# Fitting a minibinder to a bacterial helicase

The surface this minibinder covered on its target, a bacterial helicase, was made largely of loops. It mixed hydrophobic isoleucine and leucine side chains with long arginines and exposed backbone.

The target: MGNNEVYLDLETQDIIGEKELRISVACIFKNGYKVFMENEIESLLDELFSSSLVIGFNLFDFDYKVLGAYTEKDLYKFPTIDMLREIKKVLGFRISLNNLAKANLDKQKLGSGLDAVRFWKEGNIEKLIEYCIRDVEVTKDIYQLGKKQGFLYYIERGSNGEKKKVSVKW

The 67-residue starting binder: MTLEEILRKIWDPNNAEPEAIAERYLEVVGADSEEARKAAKELKAALIKNQPDDFEELLRYVREAMQ

This is the structural model for those sequences.
């Protein structure tokens, strides 16, 4: 591999509230998996800004908004592939990462971002890290599959499990 | 009207965008109160993180986020 890509996923300490959401854990894949707690986000940012491309799912509407409280740098100008945004450009609507994982892989996510918030509040950091690493793994596998074949499957809402294709260019 | 009853009225598999769901929430409960507008904003925020692909997911995500 000649490129220096990084796959990113963040989990937060809460879902909604009156203040900015705080990071509970961040996970990347960049020549291996790495985990960063909230007090290590400066190191996470160093990894992101030394990469050639940040790849993720829902980055612009979630992860980069959360990271905005931790840096003065403009993440929105950094080379990025947000798979949700790219898929929405083609379909005209959003599809979850769980849907894509079910439709394309023999893997499913362990839960939702709400499970991650619960793990954080319960102090179950081991499960939180496992969940976050799993999301990065699924993100990476979906990206690489789409890059290789030029499309992904998804499960049509309101169907009886029928799969459809979405063309992807990344 | 219960939260579940509201969500059943607003769920549409053909239009499940977080903003669309929040708009339909206001149509059902009435947009006149600040409480309703705040609830719609919180509903949208919860669904941006967790895109529901069926009614069971919508109900679970909203219940967990707004409790």
């Amino acid at each position: 591999m000649g490129n220096n890509e990084v796959y990113l996923d963040l989990e937060t300490q809460d879902i909604i509230g009156e203040k900015e959401l705080r990071i509970s854990v961040a996970c990347i894949f960049k020549n291996g998996y790495k985990v960063f707690m909230e007090n290590e986000i400066e190191s996470l940012l160093d990894e992101l800004f030394s990469s050639s491309l940040v790849i993720g799912f829902n980055l612009f509407d979630f992860d980069y908004k959360v990271l905005g409280a931790y840096t003065e740098k403009d993440l929105y100008k950094f080379p990025t592939i947000d798979m949700l945004r790219e898929i929405k450009k083609v379909l005209g609507f959003r599809i979850s990462l769980n849907n894509l994982a079910k439709a394309n892989l023999d893997k499913q996510k362990l839960g939702s971002g709400l499970d991650a918030v619960r793990f954080w509040k319960e102090g179950n950091i081991e499960k939180l890290i496992e969940y976050c690493i799993r999301d990065v793994e699924v993100t990476k596998d979906i990206y690489q599959l789409g890059k290789k074949q030029g499309f992904l499957y998804y499960i049509e809402r309101g169907s009886n499990g029928e799969k459809k294709k979405v063309s992807v260019k990344w | 009207m219960t939260l579940e009853e509201i969500l059943r009225k607003i769920w549409d598999p053909n239009n499940a965008e977080p903003e669309a769901i929040a708009e339909r929430y206001l149509e059902v409960v009435g947009a006149d109160s600040e409480e309703a507008r705040k609830a719609a904003k919180e509903l949208k925020a919860a669904l941006i993180k967790n895109q529901p692909d069926d009614f069971e997911e919508l109900l679970r995500y909203v219940r967990e986020a707004m409790q």

Every structure and effect on binding here was computed rather than measured. Each mutant was built on the running best and compared with it.

## Helix 3 and the loop after it

Changing binder Ala45 to Gln was predicted to benefit binding. On helix 3, alanine had made no lasting contact, whereas glutamine lay against target Ile16 and hydrogen-bonded to the backbone of Gly17. Its length and amide tip probably let it bridge the gap, and it was carried forward.

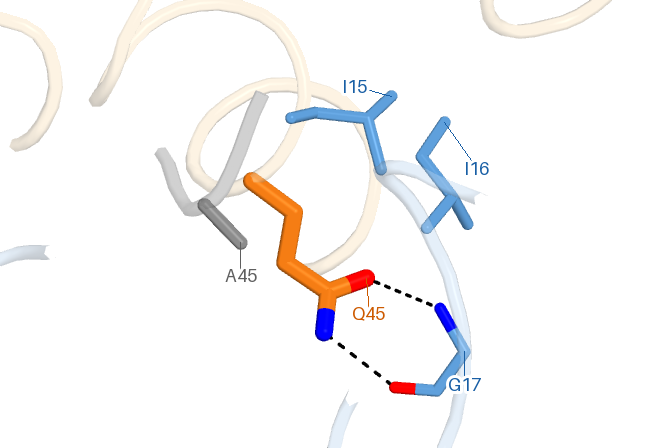
Binder Ala45 (gray) to Gln (orange), with target Ile15, Ile16 and Gly17 in blue. These views use one predicted model apiece and draw its polar contacts as dashes; the text follows the consensus of the predictions, so the two can differ.

The binder with Asn50 to Ala underperformed the running best in the predictions. This loop asparagine had hydrogen-bonded to the backbone of target Gly113, which a methyl group cannot do. That loss, along with lost contacts to target Arg157, may explain the decline.

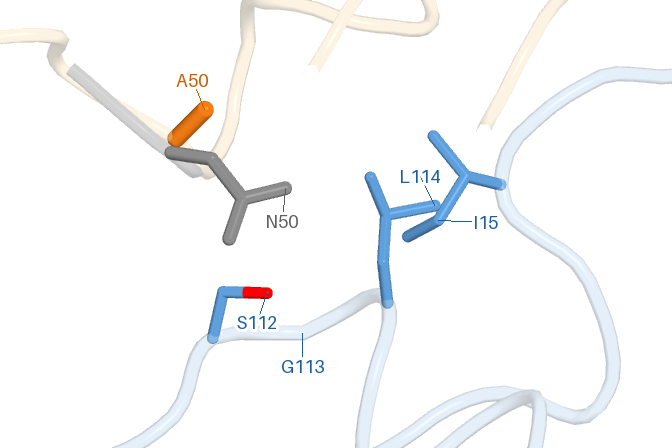
Asn50 to Ala, beside target Ser112, Gly113 and Leu114.

The next mutant combined Pro13 to Asp, Lys49 to Thr and Asp53 to Gln, and severe impairment of predicted binding followed. Pro13 had touched target Arg157 and Gly158, while Lys49 and Asp53 had formed salt bridges with target Glu11 and Arg157, respectively. The mutant could not be placed reliably, and no substitution could be singled out.

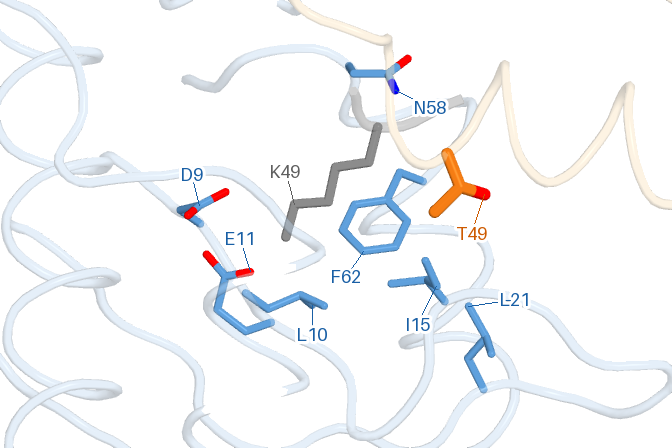
Lys49 to Thr, near target Leu10, Glu11, Ile15 and Phe62.

## The approach to helix 2

For modelled binding, Glu17 to Arg with Lys38 to Tyr was very harmful. Loop residue Glu17 had paired with target Lys88, rested against Phe93 and hydrogen-bonded to the Arg94 backbone, while binder Lys38 only grazed the target. No dependable arrangement emerged, plausibly because arginine brought positive charge to an already positive patch.

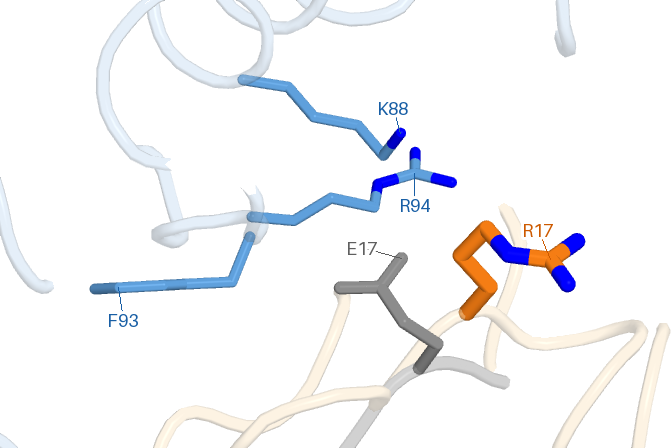
Glu17 to Arg, with target Lys88, Phe93 and Arg94.

With Pro18 to Thr, predicted binding fell far below the running best. Proline, at the start of helix 2, had pressed against target Arg94, which threonine hardly reached. The rigid ring may have both supplied a contact surface and steadied the neighboring loop.

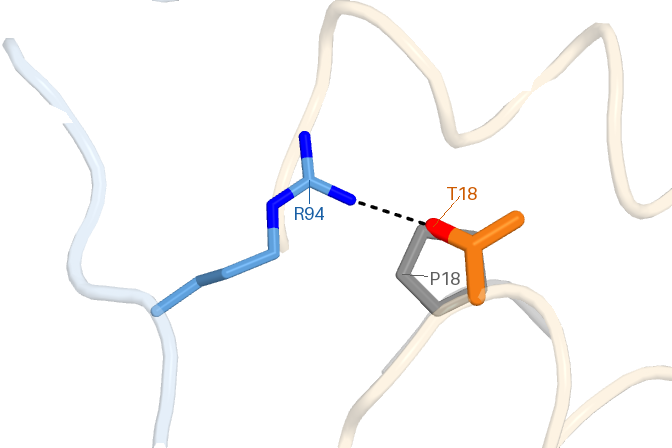
Pro18 to Thr, beside target Arg94.

Glu17 to Asn came with Glu57 to Val, and computed binding dropped sharply. The shorter, neutral asparagine lost the salt bridge to target Lys88 and the bond to the Arg94 backbone. Binder position 57, on helix 4, made no steady contact in either form, so position 17 was the likelier cause.

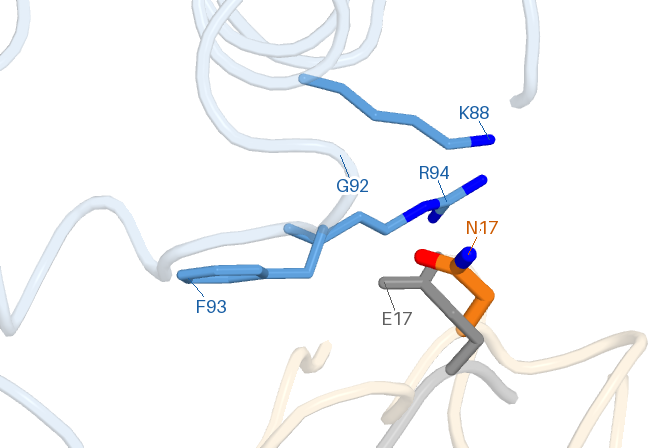
Glu17 to Asn, with target Lys88, Gly92, Phe93 and Arg94.

## Helix 4 and the edges of the interface

Ala65 to Ile was essentially inconsequential for predicted binding. The larger helix 4 side chain kept alanine's contacts with target Ile16 and Leu114 and added Ile15, but binder Asp53 lost its salt bridge to target Arg157. The effects may have cancelled, and alanine stayed.

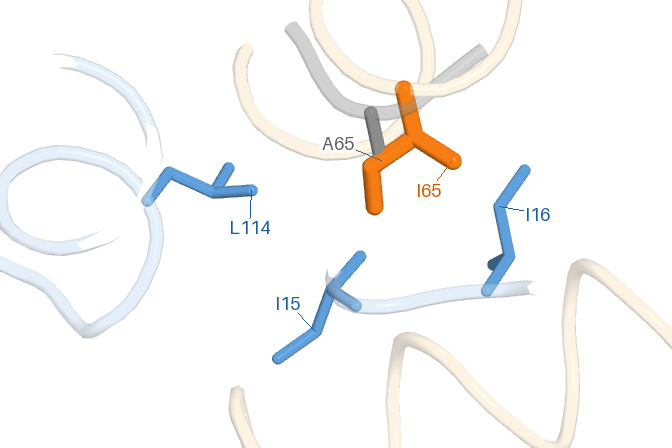
Ala65 to Ile, among target Ile15, Ile16 and Leu114.

The binder with Ala16 to Pro and Arg63 to Lys was predicted to trail the running best badly. Position 16 still touched target Arg157, and position 63 on helix 4 still had no steady partner. The contacts did not explain the drop, though proline may have strained the loop.

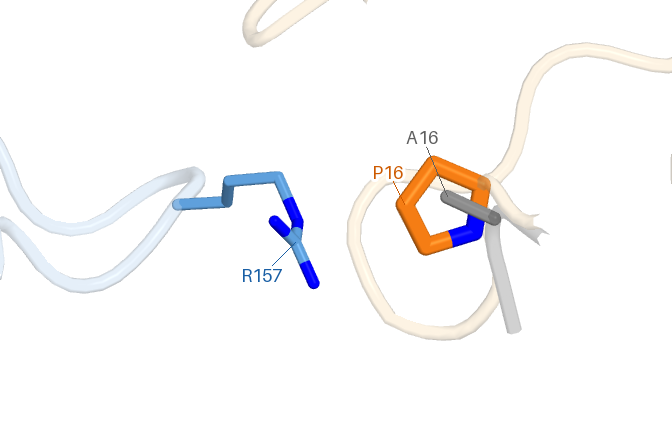
Ala16 to Pro, beside target Arg157.

Ser33 to Asp, Ala46 to Leu and Tyr61 to Phe came together, and modelled binding improved. On helix 3, Ala46 had only brushed target Ile16, whereas leucine nestled against both Ile16 and Leu114. Binder Phe61 kept tyrosine's contact with target Leu114, and loop position 33 remained uninvolved. Better hydrophobic packing was a plausible cause, although no substitution was tested alone. All three were kept.

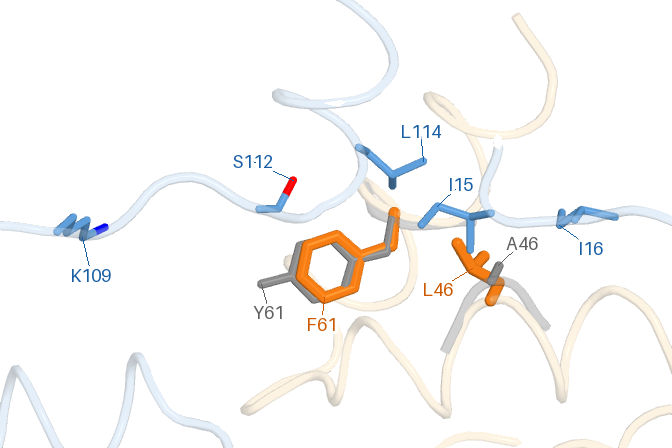
Tyr61 to Phe and Ala46 to Leu, with target Ile16, Ser112 and Leu114.

## Along helix 3 and the contact loops

Asn15 to Asp did great harm to predicted binding. This loop position, previously without a steady partner, now touched target Ser96 and hydrogen-bonded to Asn98. However, the binder sat differently on the target, so these contacts apparently belonged to a poorer overall fit.

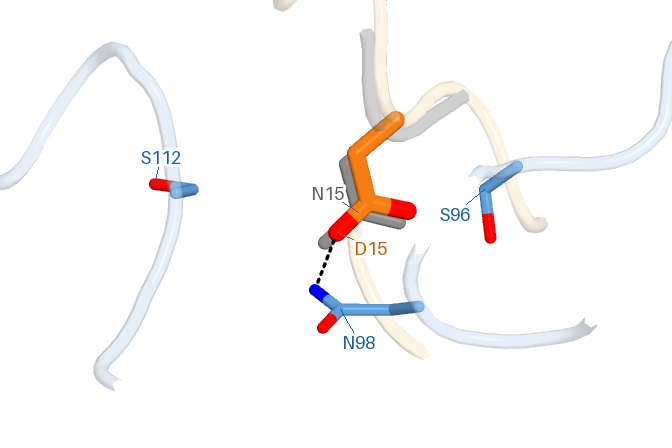
Asn15 to Asp, with target Ser96, Asn98 and Ser112, the old binder overlaid on the new pose.

The Ile48 to His mutant lagged far behind the running best in computed binding. This helix 3 residue still touched target Asp61 and kept its backbone hydrogen bond to Asn58, but lost the one to Arg94. A flat, polar ring may have shifted a backbone that isoleucine had held in place.

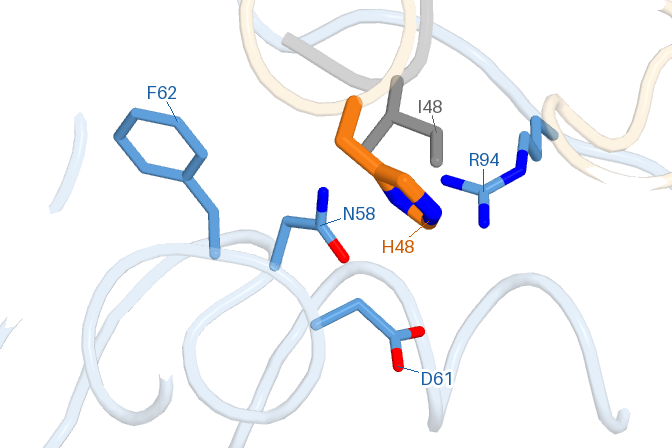
Ile48 to His, with target Asn58, Asp61, Phe62 and Arg94.

Lys49 to Leu was paired with Asp53 to Asn, and predicted binding weakened. Leucine preserved contacts with target Ile15 and Phe62, while asparagine kept the hydrogen bond to target Ser96 and added one to Asn99. The cost may have arisen elsewhere, as binder Glu17 lost its salt bridge and Gln45 its hydrogen bond.

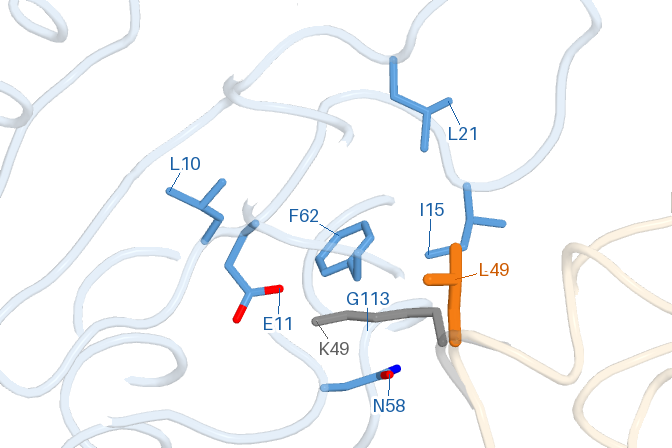
Lys49 to Leu, near target Glu11, Ile15 and Phe62.

Together, Glu42 to His, Leu46 to Arg and Leu47 to Lys were highly damaging to modelled binding. Glu42 and Leu46 had both leaned on target Ile16, while Leu47 had skimmed target Arg94. No reliable complex emerged. Replacing leucines with charged residues may have spoiled the hydrophobic contact or the binder's own fold.

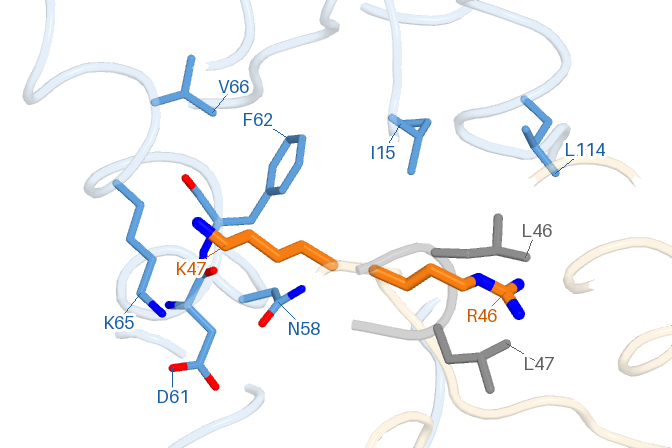
Leu46 to Arg and Leu47 to Lys, overlaid on the earlier pose, with target Ile15, Asp61, Phe62 and Leu114.

The binder with Ala16 to Tyr fell well short of the running best in the predictions. Tyrosine kept alanine's contact with target Arg157 and added a hydrogen bond, but binder Glu17 came away from target Phe93. As with proline here, the large penalty may have reflected a disturbed loop.

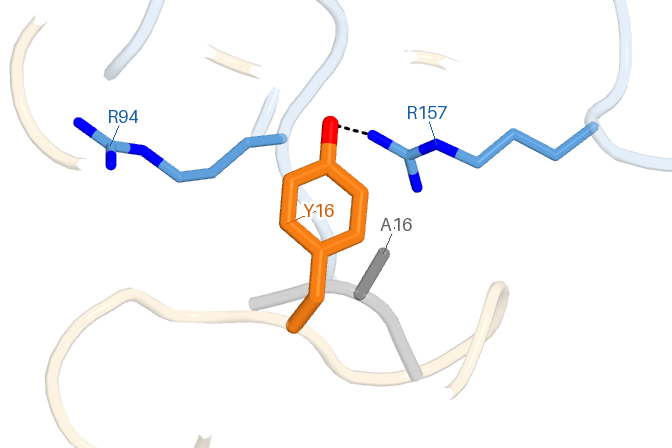
Ala16 to Tyr, with target Arg94 and Arg157.

Another mutant carried Lys41 to Pro, Lys49 to Val and Asp53 to Ser. A steep loss of predicted binding followed, with no trustworthy placement. The original residues had respectively paired with target Glu18, touched Ile15 and Phe62, and hydrogen-bonded to Ser96. Proline could also have disrupted helix 3, though its effect was not isolated.

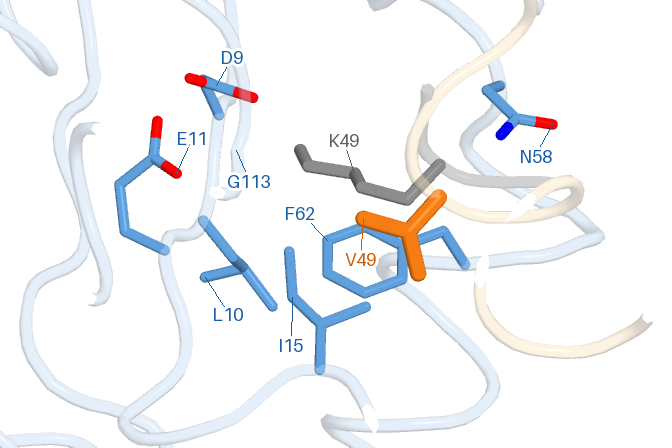
Lys49 to Val, near target Glu11, Ile15 and Phe62.

## Around target Arg94 and across to helix 3

On its own, Glu17 to Val was very detrimental to computed binding. Valine scarcely reached target Lys88 and gave up glutamate's contacts with Phe93 and Arg94. Alongside the arginine and asparagine mutants, this suggested a need for reach and negative charge.

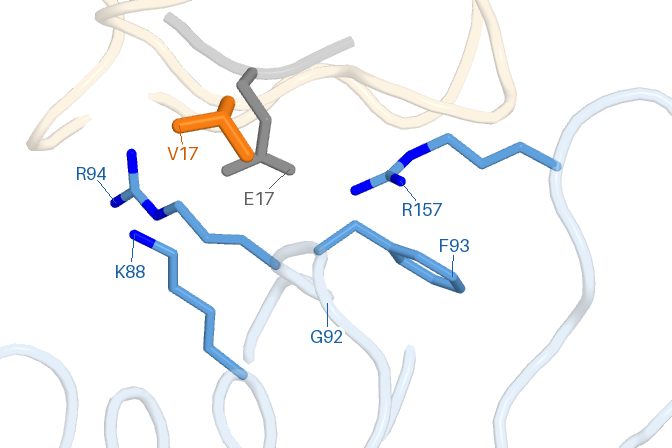
Glu17 to Val, with target Lys88, Phe93 and Arg94.

The binder with Asn50 to Val and Gln51 to Ile was predicted to outbind the running best. These loop residues surrendered their hydrogen bonds to target Gly113 and Arg94, and valine made only glancing contact. Isoleucine, however, stayed against target Arg94 and Ser96 while reaching hydrophobic Leu84 and Ile95. The backbones of binder Leu47 and Pro52 also gained hydrogen bonds to target Arg94 and Arg157, respectively. These gains perhaps outweighed the lost Gly113 bond, which had seemed costly with alanine. Both substitutions were kept.

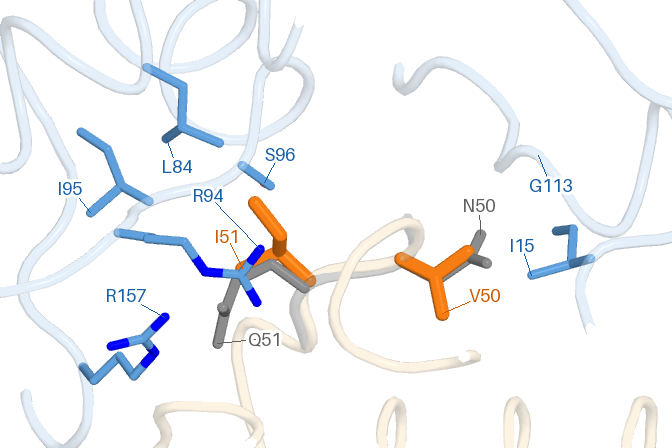
Gln51 to Ile and Asn50 to Val, with target Leu84, Arg94, Ile95 and Gly113.

Leu46 to Ile was combined with Lys49 to Trp, with little net effect on modelled binding. Tryptophan extended lysine's contacts to target Gly113, Leu114 and Val117, but binder residues 46, 64 and 65 lost touch with Leu114. The exchange appeared roughly even, and neither substitution was retained.

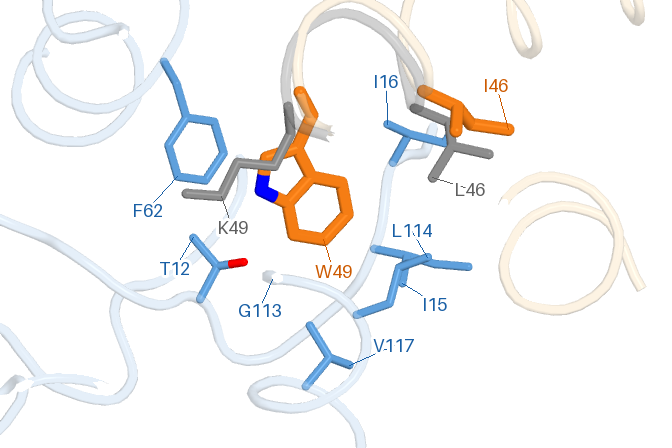
Lys49 to Trp and Leu46 to Ile, with target Ile16, Phe62, Leu114 and Val117.

Changing Gln45, Leu47 and Asp53 each to Tyr was severely harmful to predicted binding. Position 47 kept its backbone bond, but positions 45 and 53 traded hydrogen bonds to target Gly17 and Ser96 for packing around target Glu18 and Arg157. Binder Glu17 also lost contacts with target Phe93 and Arg94, perhaps displaced by the added bulk.

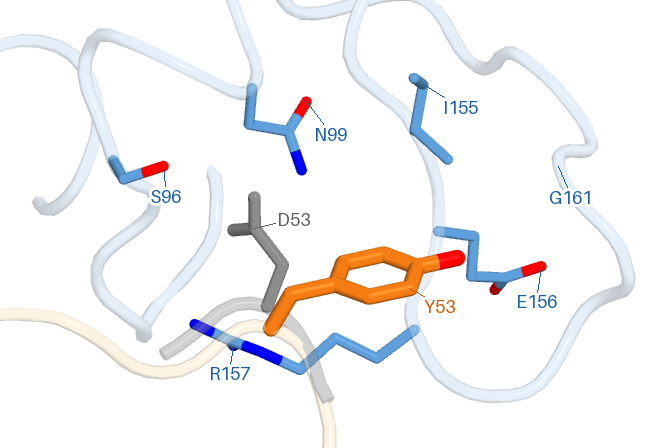
Asp53 to Tyr, with target Ser96, Ile155 and Arg157.

## The interface as a whole

The best design carried Ser33 to Asp, Ala45 to Gln, Ala46 to Leu, Asn50 to Val, Gln51 to Ile and Tyr61 to Phe. Its predicted binding far exceeded the starting binder's, with a confidently modelled interface.

Its sequence: MTLEEILRKIWDPNNAEPEAIAERYLEVVGADDEEARKAAKELKQLLIKVIPDDFEELLRFVREAMQ

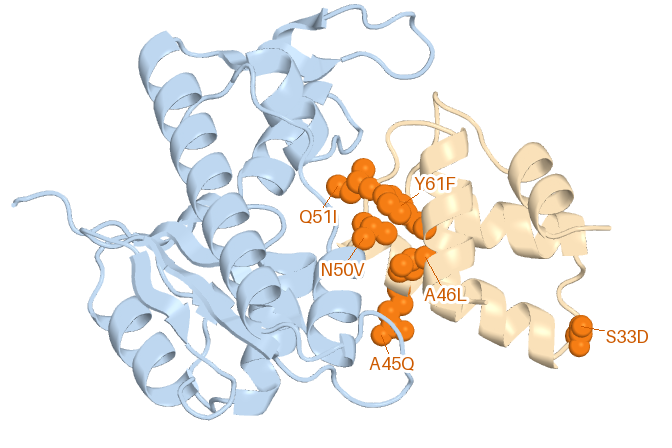
The whole complex, with the target pale blue, the binder pale orange and substituted side chains as orange spheres.

The predictions favored a long, acidic side chain at binder position 17, facing target Lys88 and Arg94, with Asn15, Ala16 and Pro18 preserved around it. On helix 3, they favored Gln45 reaching the target backbone and Ile48 keeping its own backbone bonds. Hydrophobic Leu46, against target Ile16 and Leu114, and Ile51, against target Leu84 and Ile95, also appeared useful, although each arrived with other substitutions.

Binder position 49 tolerated tryptophan in one combination, while every mutant replacing Asp53 fared worse, always with other changes present. The predictions argued against reshaping the loop around binder Glu17 and, less directly, against putting proline in helix 3 or charges in place of its leucines. New contacts did not pay when they came at the expense of Glu17's hold on the target.